# Designing a minibinder against TusB

The site on TusB asked a binder to cover aromatic and aliphatic side chains while also accommodating acidic groups and backbone polar atoms, which are costly to bury without partners. The target was this sulfurtransferase complex subunit from unclassified Gammaproteobacteria, and the binder was a helical protein of 93 residues. All structures and all verdicts on stronger, weaker or unchanged binding came from computation, not experiment.

Target sequence: MILHTFNKPKALVENLQFVLPDDTILLIEDGVYTLLDENLRKGDYDLFALEIDLKSRGIKIAQHDVSITYGKFVSLCAEADHISNWF

Starting binder: SIEEEEKKLSKIKGMIDILERMVKEGYDYVEEMLKLAKYILKQIEELAEGIADPEKVEEVLELVKEDPEKAVEALKEKFAEAEKIVERRRKAQ

In silico complex, binder last:
């Protein structure tokens, strides 16, 4: 399982093709804006966004399980075989 | 194996970059920063024994509480040292 982080929409658009089934996407910083794309939420990967980045940008979402704390983020880092940061 | 070492090096680098961004955000996430820093140091010690022994771990964790930017720099230095040790071991084989 690879943990992919995206810090901006362009990084995601250019690199989504590298995310495999069962991989995890974590949206951070401006990358959380891509969560507004409903098609992104329908992929076969796990999808998360940092709560702090959502709140600081005023983004409210109905799916509470997408919003994660840094505590969960640290757990994802420990569980992942690889971390790919797309900055 | 060489492949496993490269995976661990890449993961450590990725986690250090994440911690640096947490520090940049300036939020009160000291406990989460401590957990991540401790895990990073554990991974570094597994790659290269002696770089992050318990005494050095405590020094870095105190920096996380007092000066997180310096803590990030300390982690980068220890990671760079571990990279050099891994490379030396490969040349000796």
């Amino acid at each position: 399982m690879i943990l992919h982080t995206f810090n901006k929409p362009k990084a995601l658009v250019e690199n989504l093709q590298f995310v495999l089934p069962d991989d995890t996407i974590l949206l951070i910083e401006d990358g959380v804006y891509t969560l507004l794309d409903e098609n992104l939420r329908k992929g076969d990967y796990d999808l998360f966004a940092l709560e702090i980045d959502l709140k600081s940008r005023g983004i409210k979402i109905a799916q509470h399980d997408v919003s994660i704390t840094y505590g969960k983020f640290v757990s994802l880092c420990a569980e992942a075989d690889h971390i790919s940061n797309w900055f | 194996s060489i492949e496993e070492e490269e995976k661990k090096l890449s993961k450590i680098k990725g986690m250090i970059d994440i911690l640096e961004r947490m520090v940049k955000e300036g939020y009160d996430y000291v406990e989460e920063m401590l957990k991540l820093a401790k895990y990073i140091l554990k991974q570094i010690e597994e790659l290269a024994e002696g770089i992050a022994d318990p005494e050095k771990v405590e020094e870095v964790l105190e920096l996380v509480k007092e000066d997180p930017e310096k803590a990030v720099e300390a982690l980068k230095e220890k990671f760079a040292e571990a990279e050099k040790i891994v490379e030396r071991r490969r040349k000796a084989q």

Every mutation was made in the binder, and each candidate was built from and compared with the current lead, initially the starting design.

## Candidate 1

Changing isoleucine 18 to tyrosine and tyrosine 29 to leucine was predicted to weaken binding sharply. No reliable complex emerged. Ile18, in the first helix, had rested against the target's Phe73, and the loop residue Tyr29 against its Ile52 and Tyr70. Crowding at 18 or lost packing at 29 could have been responsible.

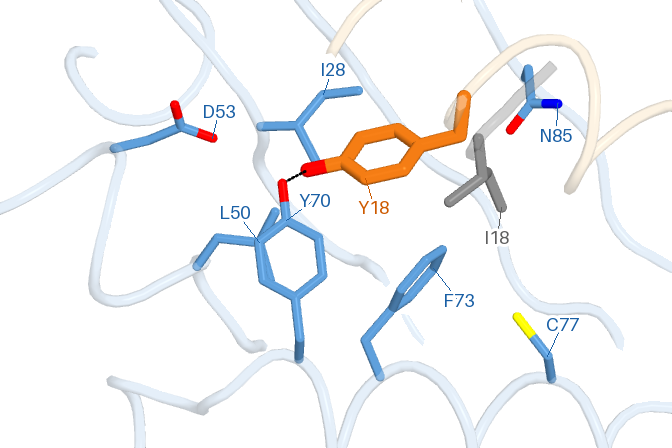
Isoleucine 18 to tyrosine near the target's Phe73 and Cys77, with the old side chain gray, the new one orange and target residues blue. Dashes in these pictures mark polar contacts in a single prediction; the description keeps to bonds found in a majority of the models.

## Candidate 2

Mutating lysine 11 to glutamate, isoleucine 18 to valine, tyrosine 27 to phenylalanine and glutamate 32 to tryptophan made binding far less likely, by the model. All four residues had touched the target, with Lys11 hydrogen-bonding to its backbone at Cys77, Ala78 and Ala80. Without a credible pose, their effects could not be separated.

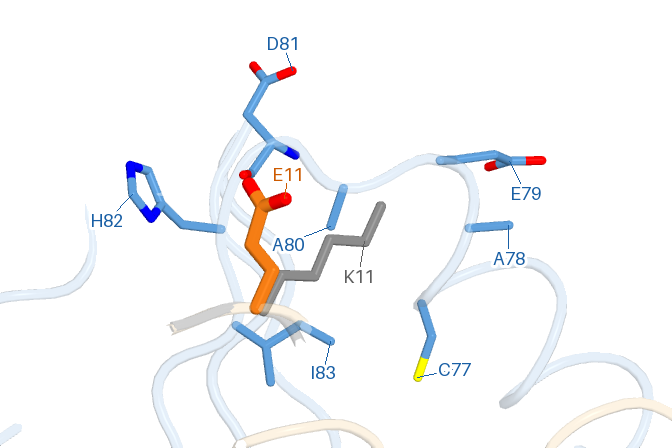
Lysine 11 to glutamate, laid onto the earlier design's pose, beside target residues Cys77, Ala78 and Ala80.

## Candidate 3

Lysine 35 to arginine was expected to enhance affinity. From the second helix, lysine had only grazed the target's Val74. Arginine packed against it and hydrogen-bonded to the target's Ser75 and Gly71 backbone, probably helped by its longer reach and additional donors. This became the current lead.

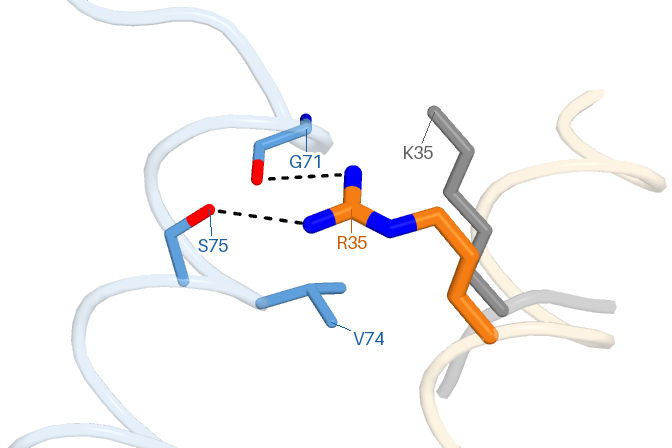
Lysine 35 to arginine with the target's Gly71, Val74 and Ser75.

## Candidate 4

Serine 10 to tyrosine was predicted to be tolerated, with no clear gain. A hydrogen bond to the target's His82 gave way to ring packing on the same residue, and the binder's Lys11 stopped packing against target Ala78. The exchange appeared even, and serine stayed.

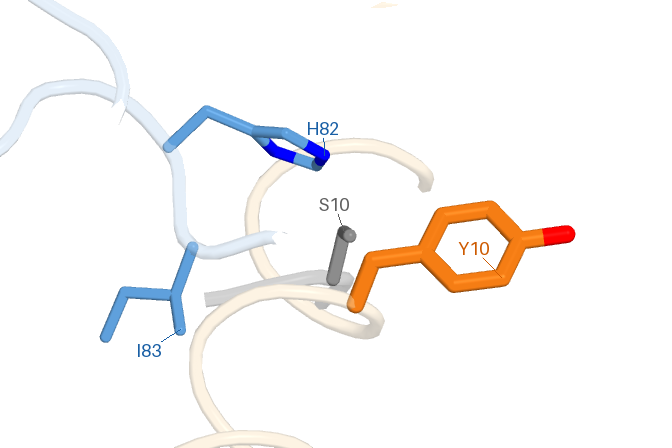
Serine 10 to tyrosine beside the target's His82 and Ile83.

## Candidate 5

With glutamate 25 changed to arginine, predicted affinity was higher. The glutamate, in the first helix, had sat near the target's like-charged Glu29 and Asp53. Arginine replaced this likely repulsion with a salt bridge to Asp53, and both packed against and hydrogen-bonded to target Tyr70. It was carried forward.

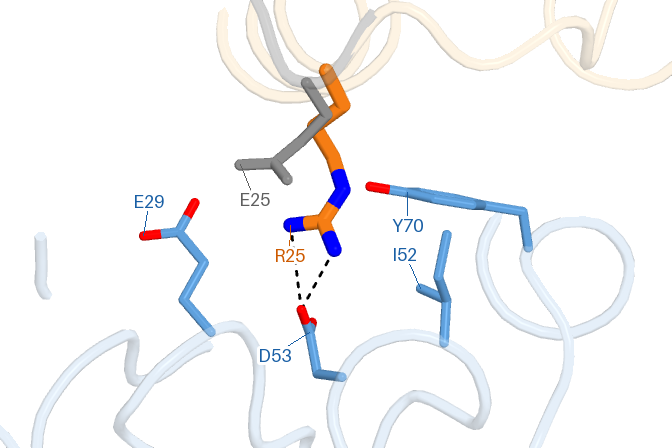
Glutamate 25 to arginine among the target's Glu29, Asp53 and Tyr70.

## Candidate 6

Arginine 35 to glutamate was predicted to be severely damaging. Packing on the target's Val74 survived, but the hydrogen bonds to its Gly71 and Ser75 disappeared. The binder's Ile18 and Arg25 also lost some packing, suggesting that this lead relied on Arg35 to sit well.

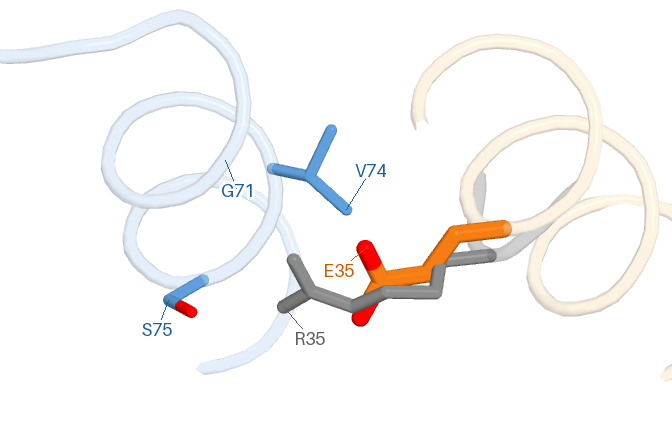
Arginine 35 to glutamate near the target's Gly71, Val74 and Ser75.

## Candidate 7

Combining lysine 11 to proline, methionine 15 to valine, arginine 35 to glutamate and tyrosine 39 to asparagine was expected to reduce affinity greatly. The model found no dependable pose. The original residues had gripped the target from Gly71 to Ile83, and proline may also have distorted the binder's first helix.

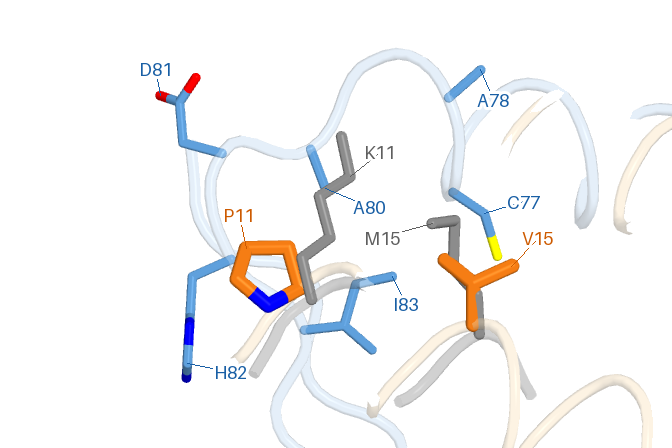
Lysine 11 to proline and methionine 15 to valine near the target's Cys77, Ala78 and Ile83.

## Candidate 8

On its own, lysine 11 to glutamate was predicted to weaken binding drastically. No convincing complex remained. Lysine had bonded to the backbone of the target's Cys77, Ala78 and Ala80, where a helix ends. Free carbonyl oxygens at such an end suit a positive donor and would probably repel a carboxylate.

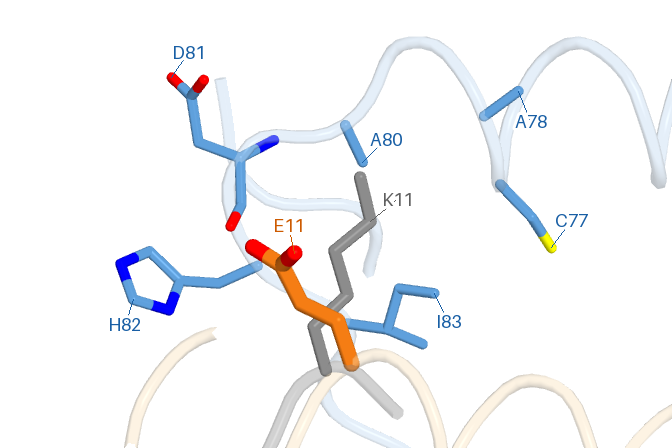
Lysine 11 to glutamate facing the target's Cys77, Ala78 and Ala80.

## Candidate 9

Lysine 42 to glutamate with glutamine 43 to phenylalanine left predicted affinity about level. Neither second-helix position had held a steady contact, and the new phenylalanine merely brushed the target's Ala78. Gains and losses elsewhere apparently balanced, and neither mutation was kept.

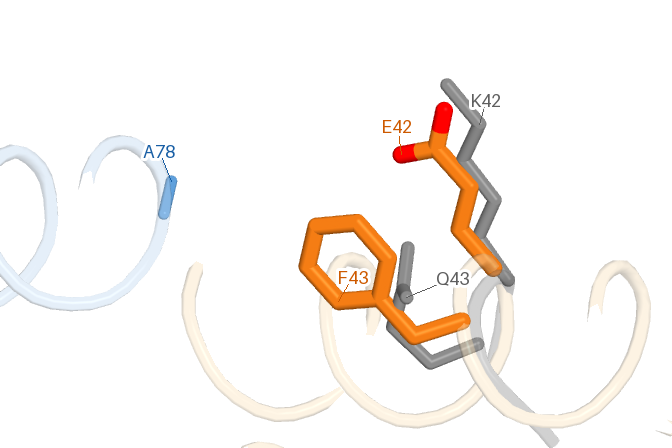
Glutamine 43 to phenylalanine and lysine 42 to glutamate, with the target's Ala78.

## Candidate 10

The model judged binding much less likely after arginine 21 to asparagine, methionine 22 to proline, arginine 25 to glutamate and tyrosine 27 to arginine. It could not place the binder reliably. The mutations removed the partners of the target's Glu29 and Asp53 and put proline inside a helix, either of which might have sufficed.

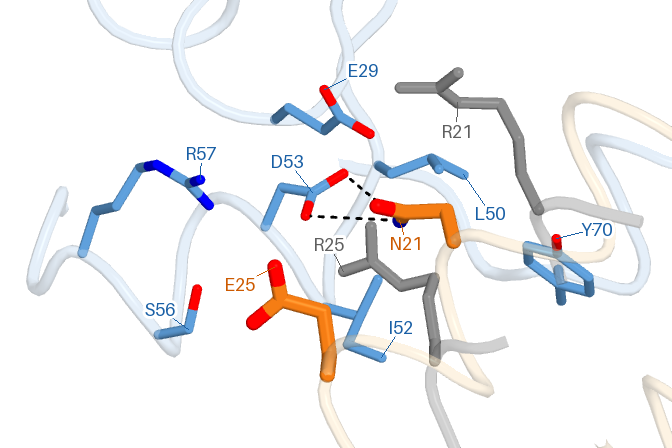
Arginine 25 to glutamate and arginine 21 to asparagine near the target's Glu29, Asp53 and Tyr70.

## Candidate 11

Tyrosine 27 to phenylalanine was predicted to be neutral. This loop residue had no steady contact in the current lead, whereas phenylalanine leaned on the target's Ile52. The binder's Lys7 and Arg25 lost packing, perhaps offsetting that gain. Tyrosine was retained.

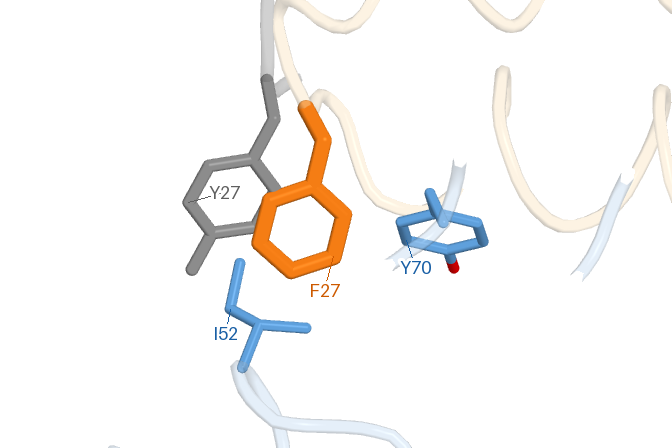
Tyrosine 27 to phenylalanine beside the target's Ile52 and Tyr70.

## Candidate 12

Arginine 25 to methionine plus tyrosine 29 to leucine was expected to preserve affinity. Methionine gave up the bonds to the target's Asp53 and Tyr70 and lay against its Glu29, while leucine kept target Tyr70 but lost Ile52. The contacts did not explain why this cost so little. The current lead stood.

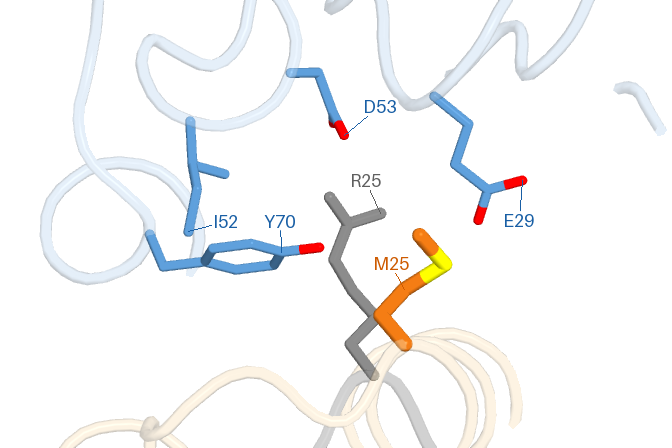
Arginine 25 to methionine among the target's Glu29, Asp53 and Tyr70.

## Candidate 13

Together, aspartate 17 to glutamate, arginine 21 to tryptophan, arginine 35 to glutamate and phenylalanine 79 to tyrosine were predicted to be advantageous. Trp21, in the first helix, traded a salt bridge with the target's Glu29 for a hydrogen bond and spread across its Ile28, Leu50, Tyr70, Phe73 and Phe87. The longer Glu17 reached target Asn85, while the binder's Tyr79 made no steady contact.

Glu35 again lacked arginine's hydrogen bonds. The indole's broad packing plausibly outweighed that loss, though no mutation could be credited alone. All four entered the current lead.

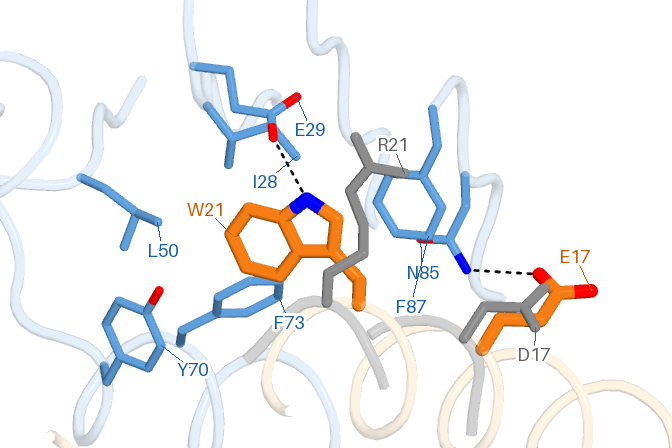
Arginine 21 to tryptophan and aspartate 17 to glutamate, with target residues including Glu29, Phe73, Asn85 and Phe87.

## Candidate 14

Predicted affinity was much lower with lysine 7 to arginine and arginine 25 to isoleucine. Arg7 scarcely reached the target's Asp81. Ile25 packed on target Tyr70 but could neither hydrogen-bond to it nor pair with Asp53. Since methionine had been tolerated at 25, lost charge was probably not the whole cause, and isoleucine's branched shape may have mattered.

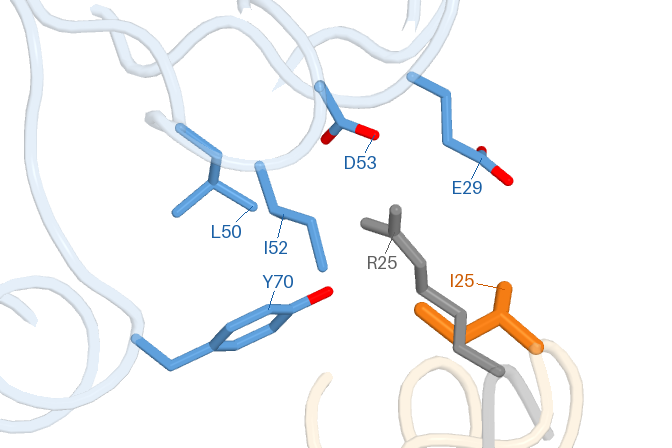
Arginine 25 to isoleucine near the target's Asp53 and Tyr70.

## Candidate 15

Lysine 11 to glutamate, tryptophan 21 to tyrosine, tyrosine 29 to threonine and leucine 36 to valine were jointly predicted to be highly damaging. No trustworthy pose resulted. Three packing residues shrank, including Leu36 against the target's Val74, but Glu11 alone had already been enough to lose the pose.

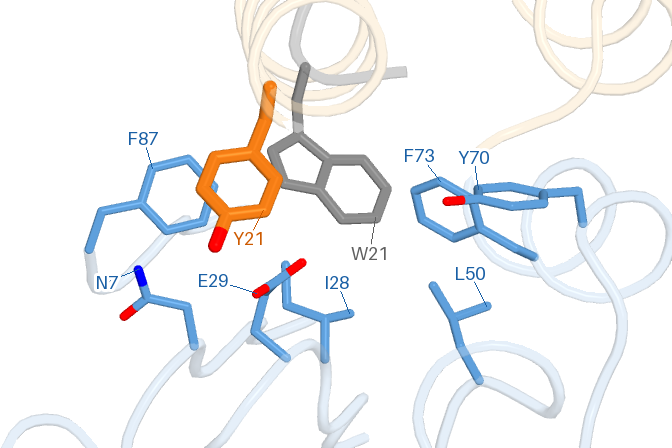
Tryptophan 21 to tyrosine among the target's Ile28, Glu29, Phe73 and Phe87.

## Candidate 16

Glutamate 5 to leucine with isoleucine 18 to valine was predicted to strengthen binding. Position 5 had no steady contact before or after. Val18 kept the target's Phe73 and exchanged its Ile83 and Asn85 for Cys77, while the binder's Tyr27 regained target Ile52. The smaller residue may have fitted better beside Trp21, though it was not tested alone. Both mutations were carried forward.

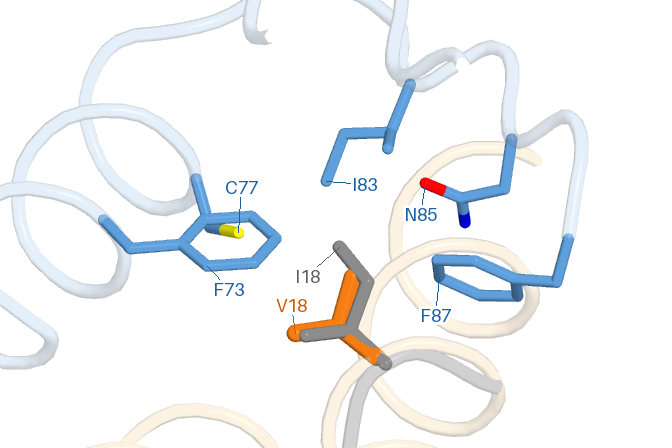
Isoleucine 18 to valine with the target's Phe73, Cys77, Ile83 and Asn85.

## Candidate 17

Valine 18 to isoleucine with tryptophan 21 to histidine was expected to reduce affinity substantially. Ile18 resumed its earlier contacts. His21 still hydrogen-bonded to the target's Glu29 and touched its Phe87, but lost Ile28, Leu50, Tyr70 and Phe73. The smaller, more polar ring probably left this hydrophobic patch poorly covered.

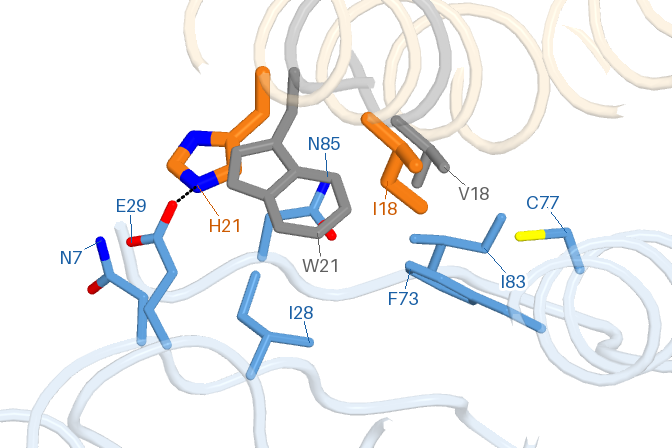
Tryptophan 21 to histidine and valine 18 to isoleucine near the target's Ile28, Glu29 and Phe73.

## The final design

Candidate 16 was the best overall, with a confidently modelled interface and predicted affinity far above the start. It carried Leu5, Glu17, Val18, Trp21, Arg25, Glu35 and Tyr79.

Final sequence: SIEELEKKLSKIKGMIEVLEWMVKRGYDYVEEMLELAKYILKQIEELAEGIADPEKVEEVLELVKEDPEKAVEALKEKYAEAEKIVERRRKAQ

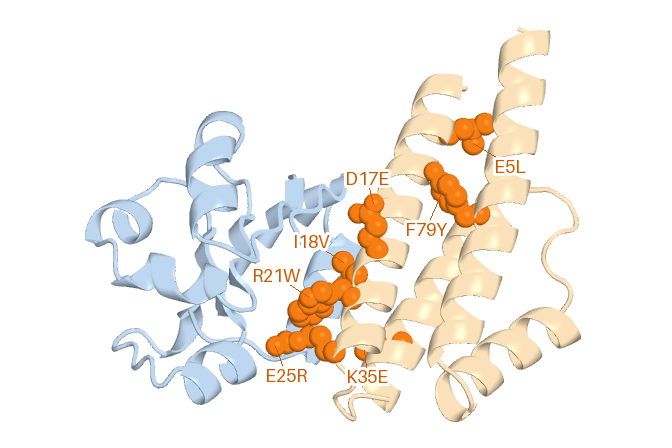
The final complex, with the target pale blue, the binder pale orange and side chains that differ from the start as orange spheres.

## What the target wanted

The predictions favored a positive donor at binder position 11, facing the target's backbone at Cys77, Ala78 and Ala80. They also favored designs with a large aromatic at 21, where tryptophan covered the hydrophobic patch and bonded to target Glu29. Compact Val18, flanked by Met15 and Met22, supplied nonpolar packing around the target's Phe73 and Cys77. The binder's Tyr29, Leu36 and Tyr39 covered target Ile52, Tyr70, Val74 and Ala78, and its Glu17 bonded to target Asn85.

Arginine suited position 25, opposite target Asp53, although methionine was tolerated in one pairing. Arginine also suited 35, where glutamate was accepted only alongside the mutations that included Trp21. The predictions argued against acid at 11 or 25 and, less directly, against smaller rings at 21, tyrosine at 18, isoleucine at 25 and proline within the first helix.